User: One side of this target shows a phenylalanine on a helix, with leucine and methionine side chains close by. What should a binder put against a patch like that? The target is a Roadblock/LAMTOR2 domain-containing protein from Nitrososphaerota, possibly shown as a single domain.
Target sequence: MEKKPAAPQKTAAPSETPPPKPSTVPKVEKRAARSPPREQRAKTVEIKPVEPEEGIGFASLEDLASMIGFKSILLFNQSGIPIESYNVSDEDRVAASVADFVSLMRKLNPNFSSMISENGQRVMLFAVGKVGEVEVFALTVGGAEIELEVEEVRDFLRAYLSESLGRFR
The binder is a 63-residue minibinder.
Starting binder sequence: NMTIKERERMKANAKSHAAQTAYFKGKGRDYARANPDYTAEVDVELYPSGTVIVRWPIEEKPQ

A model of the two together, with the target as the first chain:
């Protein structure tokens, strides 16, 4: 009875969103089994500022998301506090919930590094790097046709953050 | 030839992977129980890097 899915809300496909009922998504997708994701140990990388002319030229998270085709991006710290977001409703609650979910995954598997969840959309969750003592995580939402690997998205976000830090100095 | 330490690490990894898999499989069953039209069995893939891929296959119900 109280077996209500008190488990992290991220357990079901992102948010309590039920999967689409119609077969709008092809039943047979080229699953990740087509090729395994690029395997990299999740290593906490220090994100350092770069000179503005060395950056990738994105002034905002929205610009980056538009270039890559992401619907939503949330950057948050290890305490579940949002750092910056694009197109995320109720970012405070989402960041807190996802941070709790990361904690749970790390308890179940100390080697946990990232998650890709697919249900008509491709949701990615991973550590981006560190800025000082702050560990930065990303939650991204894109369409199923987006085929970027977690490592590639991580590289884009690291470059974005480095450029943002460089502008601040 | 694996060392004893490597063998123990492999056993711990397998236990961790089983725990993560069971977690997601349980959530899939909970969801299916609450949504009778949803017949998906959650597909969980775990990689040595610590990456988890979770797929919620969408199957059209026969009418």
């Amino acid at each position: 009875m109280e077996k209500k899915p008190a488990a992290p809300q991220k357990t079901a496909a992102p948010s309590e969103t039920p999967p689409p009922k119609p077969s709008t998504v092809p039943k047979v997708e080229k699953r990740a089994a087509r090729s395994p994701p690029r395997e990299q140990r999740a290593k906490t990388v220090e994100i350092k500022p770069v000179e503005p002319e060395e950056g990738i030229g994105f002034a905002s998270l929205e610009d980056l998301a538009s270039m890559i085709g992401f619907k939503s991006i949330l950057l948050f710290n290890q305490s579940g506090i949002p750092i910056e977001s694009y197109n995320v409703s109720d970012e405070d609650r989402v960041a807190a919930s996802v941070a709790d979910f990361v904690s749970l995954m790390r308890k179940l598997n100390p080697n946990f590094s990232s998650m890709i969840s697919e249900n008509g959309q491709r949701v990615m969750l991973f550590a981006v790097g560190k800025v000082g003592e702050v560990e930065v995580f990303a939650l991204t939402v894109g369409g199923a046709e987006i085929e970027l690997e977690v490592e590639e998205v991580r590289d884009f976000l690291r470059a974005y953050l480095s450029e943002s830090l460089g502008r601040f100095r | 030839n694996m060392t004893i330490k490597e063998r123990e690490r492999m056993k711990a990894n397998a236990k961790s992977h089983a725990a993560q898999t069971a977690y997601f499989k349980g959530k899939g069953r909970d969801y299916a129980r609450a949504n009778p039209d949803y017949t998906a069995e959650v597909d969980v893939e775990l990689y040595p890097s610590g990456t988890v891929i979770v797929r919620w296959p969408i199957e059209e119900k026969p009418q």

Advisor: Mostly greasy and aromatic surface, to begin with. The phenylalanine is the target's Phe101, and the binder's first helix lays Tyr23 and Phe24 against it, near the target's Leu104, Met105 and Leu108. A binder strand also pairs, backbone to backbone, with the target strand running from Ser114 to Glu118. Everything here, structures and outcomes alike, is computed; no binding has been measured.

User: Round one makes two mutations on the binder's first helix, S16A and Q20M. Does trading polar groups for greasy ones suit this spot?

Advisor: The pair is predicted to strengthen binding, so both mutations join the working design. Gln20 starts out against the target's Leu108 and Asn109, with a hydrogen bond to Asn109. Met20 gives up that bond but keeps both neighbors and adds Met105. Residue 16 rests on Asn109 before and after. Methionine probably suits the greasy helix better than glutamine does, though the two mutations are not separated.

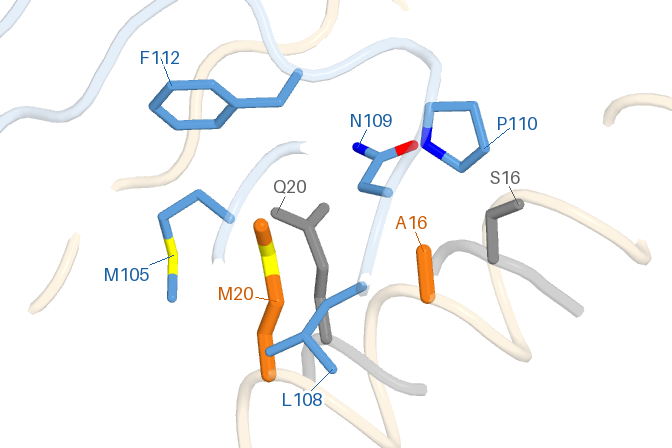
Q20M and S16A near the target's Met105, Leu108 and Asn109, with old side chains gray, new ones orange and the target blue. Throughout, dashed lines are the polar contacts of just the one model drawn; a bond that most other predictions lack is treated as absent in the text.

User: Next come V52L, in the middle of the pairing strand, and E60R, near that strand's end. One adds a little bulk, the other flips a charge. What happens?

Advisor: The modelled interface improves again, and the working design now carries Leu52 and Arg60. Leu52 keeps Val52's contacts: Phe112 and Met115 on the target, plus backbone pairing with Ser114 and Ile116. Glu60 only grazes the target's Lys27, and Arg60 holds nothing steadily. Leucine's extra greasy surface may help, but the listed contacts don't show why the pair gains; Tyr23 even loses Phe101 in the new pose.

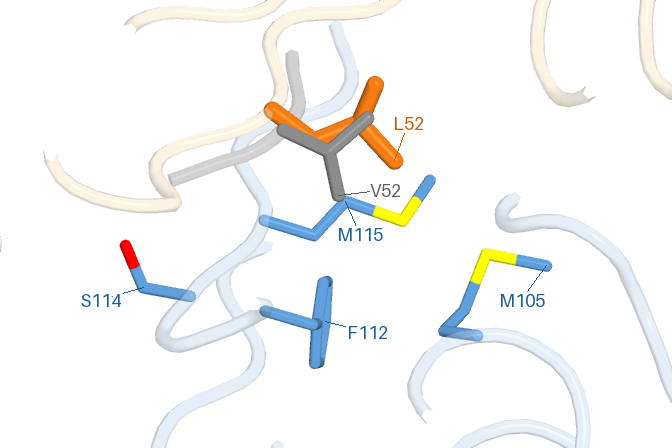
V52L beside the target's Phe112, Ser114 and Met115.

User: The following round stays on that strand with I53H and W56Y. Can histidine and a smaller aromatic ring do the job?

Advisor: This pair scores far below the working design in the predictions, and it is dropped. His53 actually gains contacts, packing on the target's Ile116 and Glu118 and hydrogen-bonding to Glu118, where Ile53 only brushes Ile116. Tyr56 keeps the backbone pairing with Glu118 but leaves Pro20 and Pro22, which Trp56 covers. Losing tryptophan's broad surface over those prolines may cost more than histidine brings, but the round can't divide the blame.

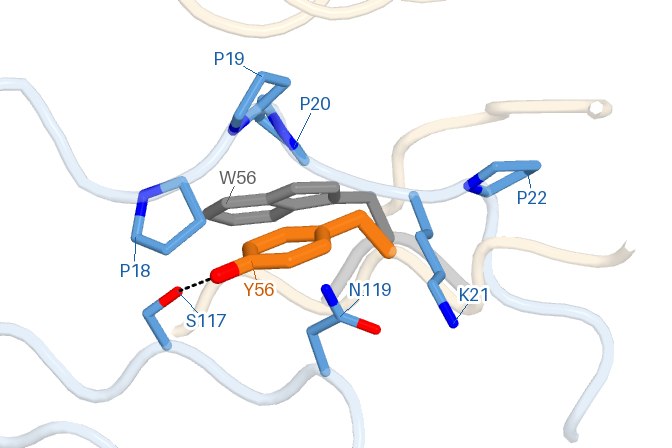
W56Y near the target's Pro20, Pro22 and Asn119.

User: What about Y23F on the helix together with V54Y on the strand? The first only removes a hydroxyl; the second adds a large ring.

Advisor: Computed binding goes down sharply, and neither mutation is kept. Phe23 still packs on the target's Leu104 and Met105, and reaches Leu108 as well. The visible damage is on the strand: Val54 pairs through its backbone with Ile116 and Glu118, and Tyr54 loses both links while touching Val25 and Met115. Trp56 loses its own pairing with Glu118. The bulk of Tyr54 may be pushing the strands out of register, though Y23F is not cleared by this.

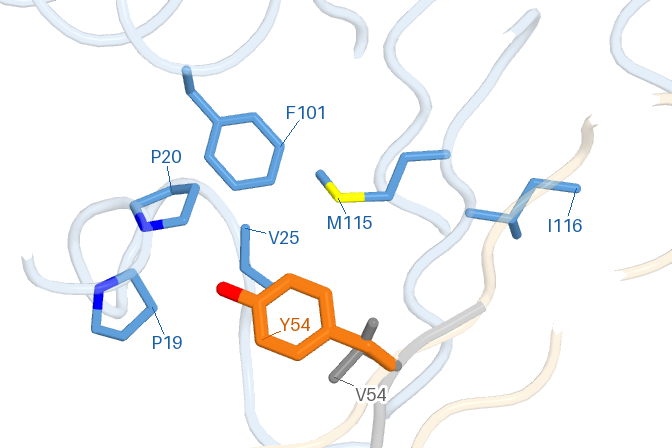
V54Y near the target's Val25, Met115 and Ile116.

User: Now a single mutation, E59M, near the end of the strand. Does swapping a charge for a greasy side chain matter there?

Advisor: Hardly at all: the variant is predicted to bind about as well as the working design, which stays as it is. Neither Glu59 nor Met59 has a steady contact with the target, which probably explains the indifference. The pose shifts a little, and Trp56 no longer packs on Pro20.

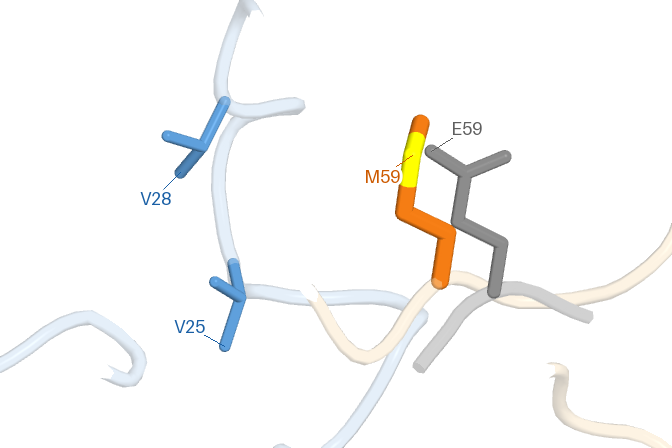
E59M, with the target's Val25 and Val28 the nearest residues drawn.

User: Then F24M on the helix and R55P on the strand. Methionine is still greasy, but proline is an unusual guest in a strand. How do they fare?

Advisor: The model predicts far weaker binding and can't place the variant with any confidence, so the working design is unchanged. Before the swap, Phe24 packs on the target's Phe101 and Met105, and Arg55 lies against Val28. Proline has no backbone NH to offer a strand, which makes R55P a natural suspect. Losing the aromatic ring at 24 could matter too, and nothing here separates them.

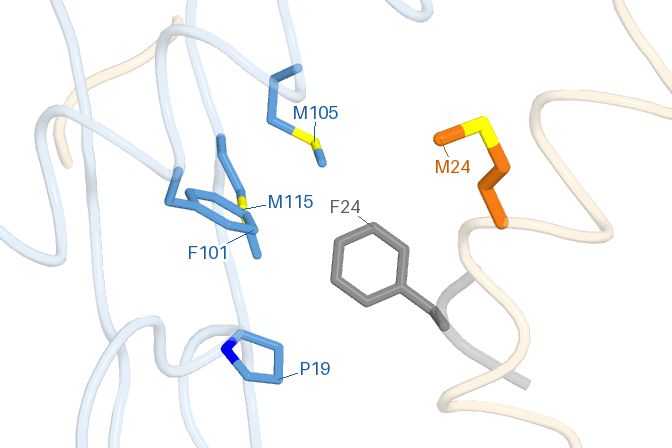
F24M near the target's Phe101, Met105 and Met115.

User: The next round tries M20W on the helix with P48N in the loop before the strand. Would a bigger greasy side chain cover more of the target?

Advisor: It doesn't in the model: this pair falls far below the working design, with no dependable pose, and is set aside. Met20 sits on the target's Met105, Leu108 and Asn109, while Pro48 uses its backbone to hydrogen-bond with Asn111. Tryptophan may be too large for methionine's place, but with P48N alongside, that stays a guess.

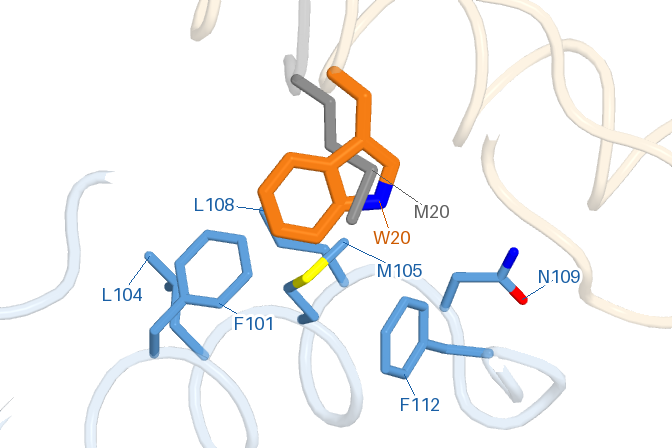
M20W near the target's Met105, Leu108 and Asn109.

User: P48A and G50E come together next, in the loop and at the start of the strand. Is there room for a side chain where glycine has none?

Advisor: The prediction is much poorer binding, again without a trustworthy pose, and the working design holds. Gly50 pairs through its backbone with the target's Ser113 and Ser114, and Pro48 bonds to Asn111 the same way. A long, charged glutamate in so close a spot is a plausible cause, but P48A can't be ruled out.

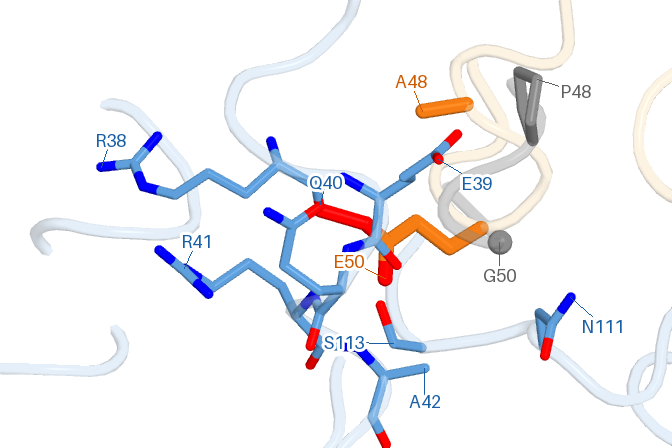
G50E and P48A near the target's Asn111 and Ser113.

User: P57K is on its own, late in the strand. What does replacing a rigid residue with a charged, flexible one do?

Advisor: It is predicted to strengthen binding, so Lys57 enters the working design. The gain doesn't come from a new contact of its own: Pro57 merely grazes the target's Ser23, and Lys57 holds nothing steadily. In the shifted pose Tyr23 regains Phe101, while Trp56 loses Pro20. Lysine may simply suit a strand better than proline, but the contacts leave the cause open.

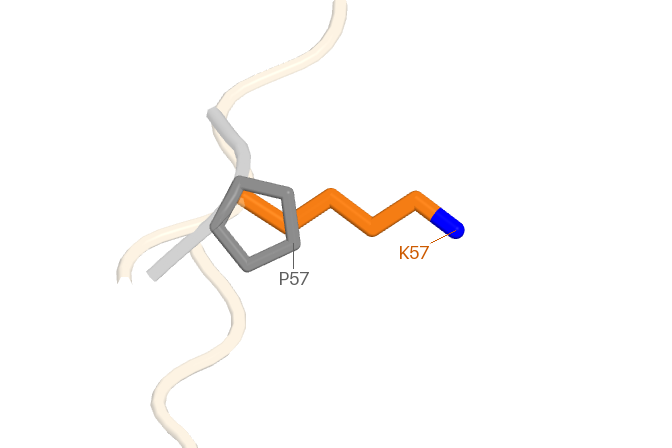
P57K, with no target residue close enough to be drawn.

User: Back to the helix for A16Q, alone. Could a longer polar side chain make more of the asparagine nearby?

Advisor: Computed binding drops a long way, and Ala16 stays. Gln16 still packs on the target's Asn109, just as Ala16 does, so the contact itself survives. What goes is Tyr23's hold on Phe101 as the pose moves. The likeliest reading is that glutamine is too big for this position and nudges the helix away.

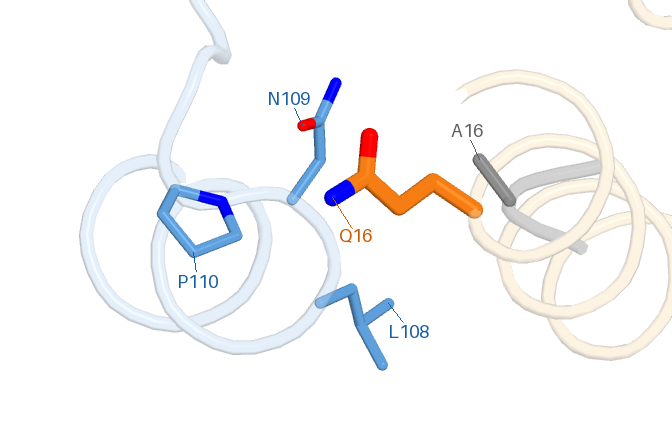
A16Q near the target's Leu108 and Asn109.

User: L46K and I58T replace two greasy strand residues with polar ones. Do these positions need to be greasy?

Advisor: The modelled interface deteriorates badly and the pose can't be trusted, so both mutations are dropped. Yet Leu46 only skims the target's Asn109, and Ile58 only skims Pro22 and Asn119. Such slight contacts don't explain so large a fall. Perhaps these side chains help hold the binder itself together, but that is an inference, and the two are not tested apart.

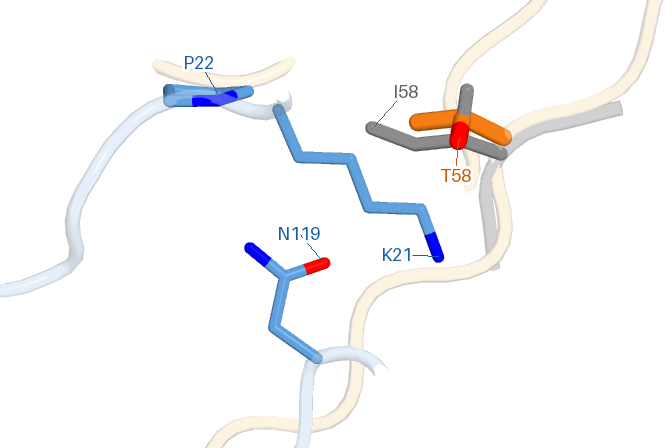
I58T near the target's Lys21, Pro22 and Asn119.

User: A16Q returns, now with Y31A at the far end of the helix. What does removing that tyrosine do?

Advisor: The pair scores far below the working design, which is kept. Tyr31 packs on the target's Pro19, and Ala31 reaches nothing steadily, as expected of so small a side chain. Gln16 again rests on Asn109. Since A16Q alone is already predicted to do great harm, this round says little about how much Tyr31 is worth.

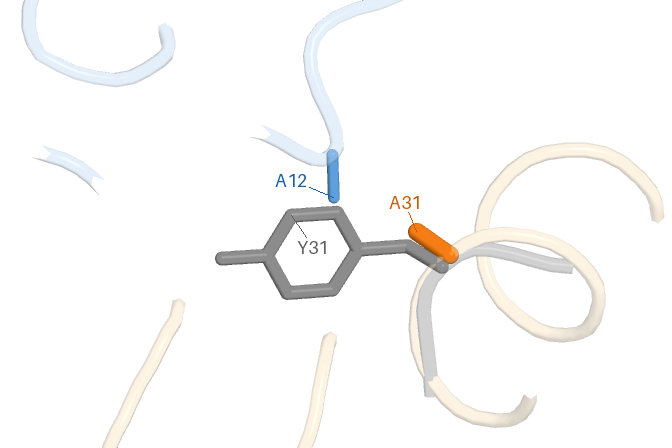
Y31A, with the target's Ala12 the only residue drawn.

User: Y23I puts a greasy but non-aromatic side chain against the helix. Is greasiness enough?

Advisor: Not according to the model, which predicts weaker binding, though without a collapse; Tyr23 remains. Tyr23 packs on the target's Phe101, Leu104 and Met105. Ile23 loses Phe101 and only grazes Leu104, Met105 and Leu108. With no ring and less surface, isoleucine probably can't cover the same patch.

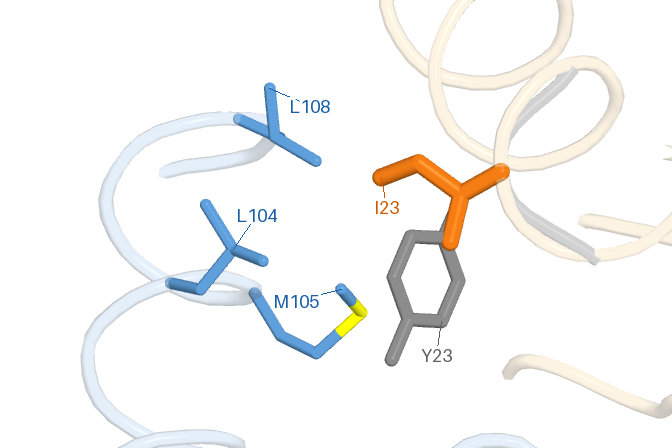
Y23I near the target's Leu104, Met105 and Leu108.

User: L52S and E59Q arrive together on the strand. Can a small polar side chain replace the leucine if the backbone pairing holds?

Advisor: The predictions rank this pair below the working design, so Leu52 and Glu59 stay. The pairing does hold: Ser52 keeps its backbone bonds with the target's Ser114 and Ile116, and its side chain adds one to the backbone of Ser114. But the packing on Phe112 and Met115 is gone, and that lost greasy contact is the likely cost. Residue 59 touches nothing steadily in either form.

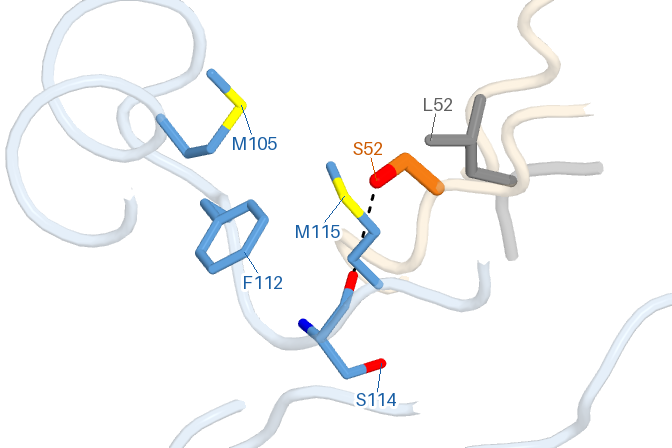
L52S near the target's Phe112, Ser114 and Met115.

User: M20W comes back without a partner. Does tryptophan fare differently alone?

Advisor: No, it is still predicted to bind far worse, with no reliable pose, and Met20 stays. So the tryptophan is enough to spoil the model without P48N. Its size is the simplest explanation, since methionine fits against the target's Met105, Leu108 and Asn109.

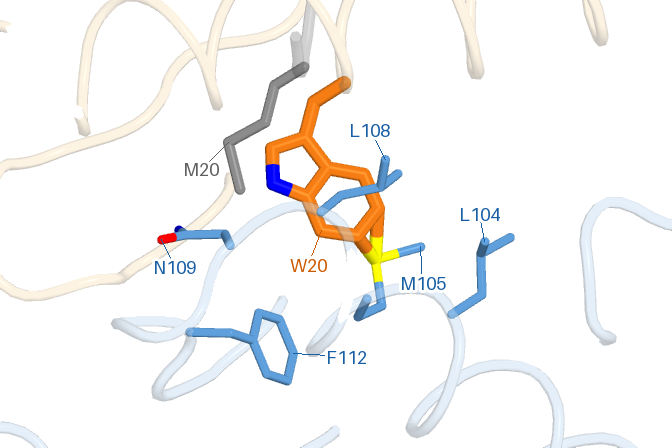
M20W near the target's Leu104, Met105, Leu108 and Asn109.

User: And R60K, one positive charge for another near the strand's end?

Advisor: Computed binding is essentially level, and Arg60 is retained. Arg60 grazes the target's Lys3, and Lys60 grazes Glu2. With the same charge and only glancing contact either way, little change is unsurprising.

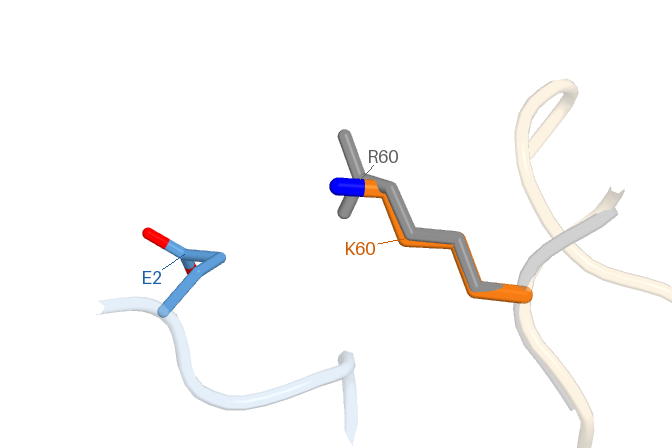
R60K near the target's Glu2.

User: Where does that leave the working design?

Advisor: It is the best of the whole series, with S16A, Q20M, V52L, P57K and E60R, and it is predicted to bind far better than the starting binder. The modelled interface is a confident one.
Final binder sequence: NMTIKERERMKANAKAHAAMTAYFKGKGRDYARANPDYTAEVDVELYPSGTLIVRWKIERKPQ

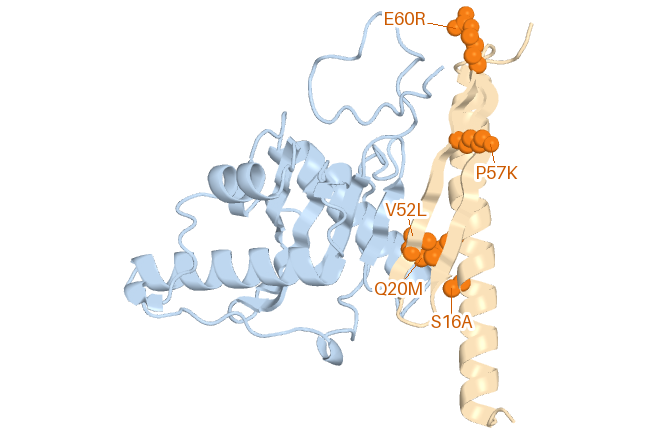
The whole final complex, target pale blue and binder pale orange, with the side chains that differ from the start as orange spheres.

User: So what does this target want from a binder?

Advisor: The predictions favor a greasy helix beside a well-paired strand. On the helix, position 23 wants an aromatic side chain over the target's Phe101, Leu104 and Met105; isoleucine falls short, and phenylalanine is never tried alone. Position 20 wants methionine, not tryptophan, against Met105 and Leu108. Position 16 should stay small beside Asn109, since glutamine is costly even by itself. Phe24 also packs on Phe101 and Met105, but its one replacement is tested alongside a proline.

On the strand, residues 50, 52, 54 and 56 pair through their backbones with the target's Ser113, Ser114, Ile116 and Glu118, so that pairing is worth protecting. Position 52 favors a greasy side chain, ideally leucine, over Phe112 and Met115. Be wary of glutamate at 50, tyrosine at 54, proline at 55, tyrosine in place of Trp56, and polar swaps at 46 and 58; each appears only in a losing pair, so the suspicion is shared.

The strand's end is more forgiving. Positions 59 and 60 accept similar-scoring swaps, and lysine at 57 is predicted to help for reasons the contacts don't reveal.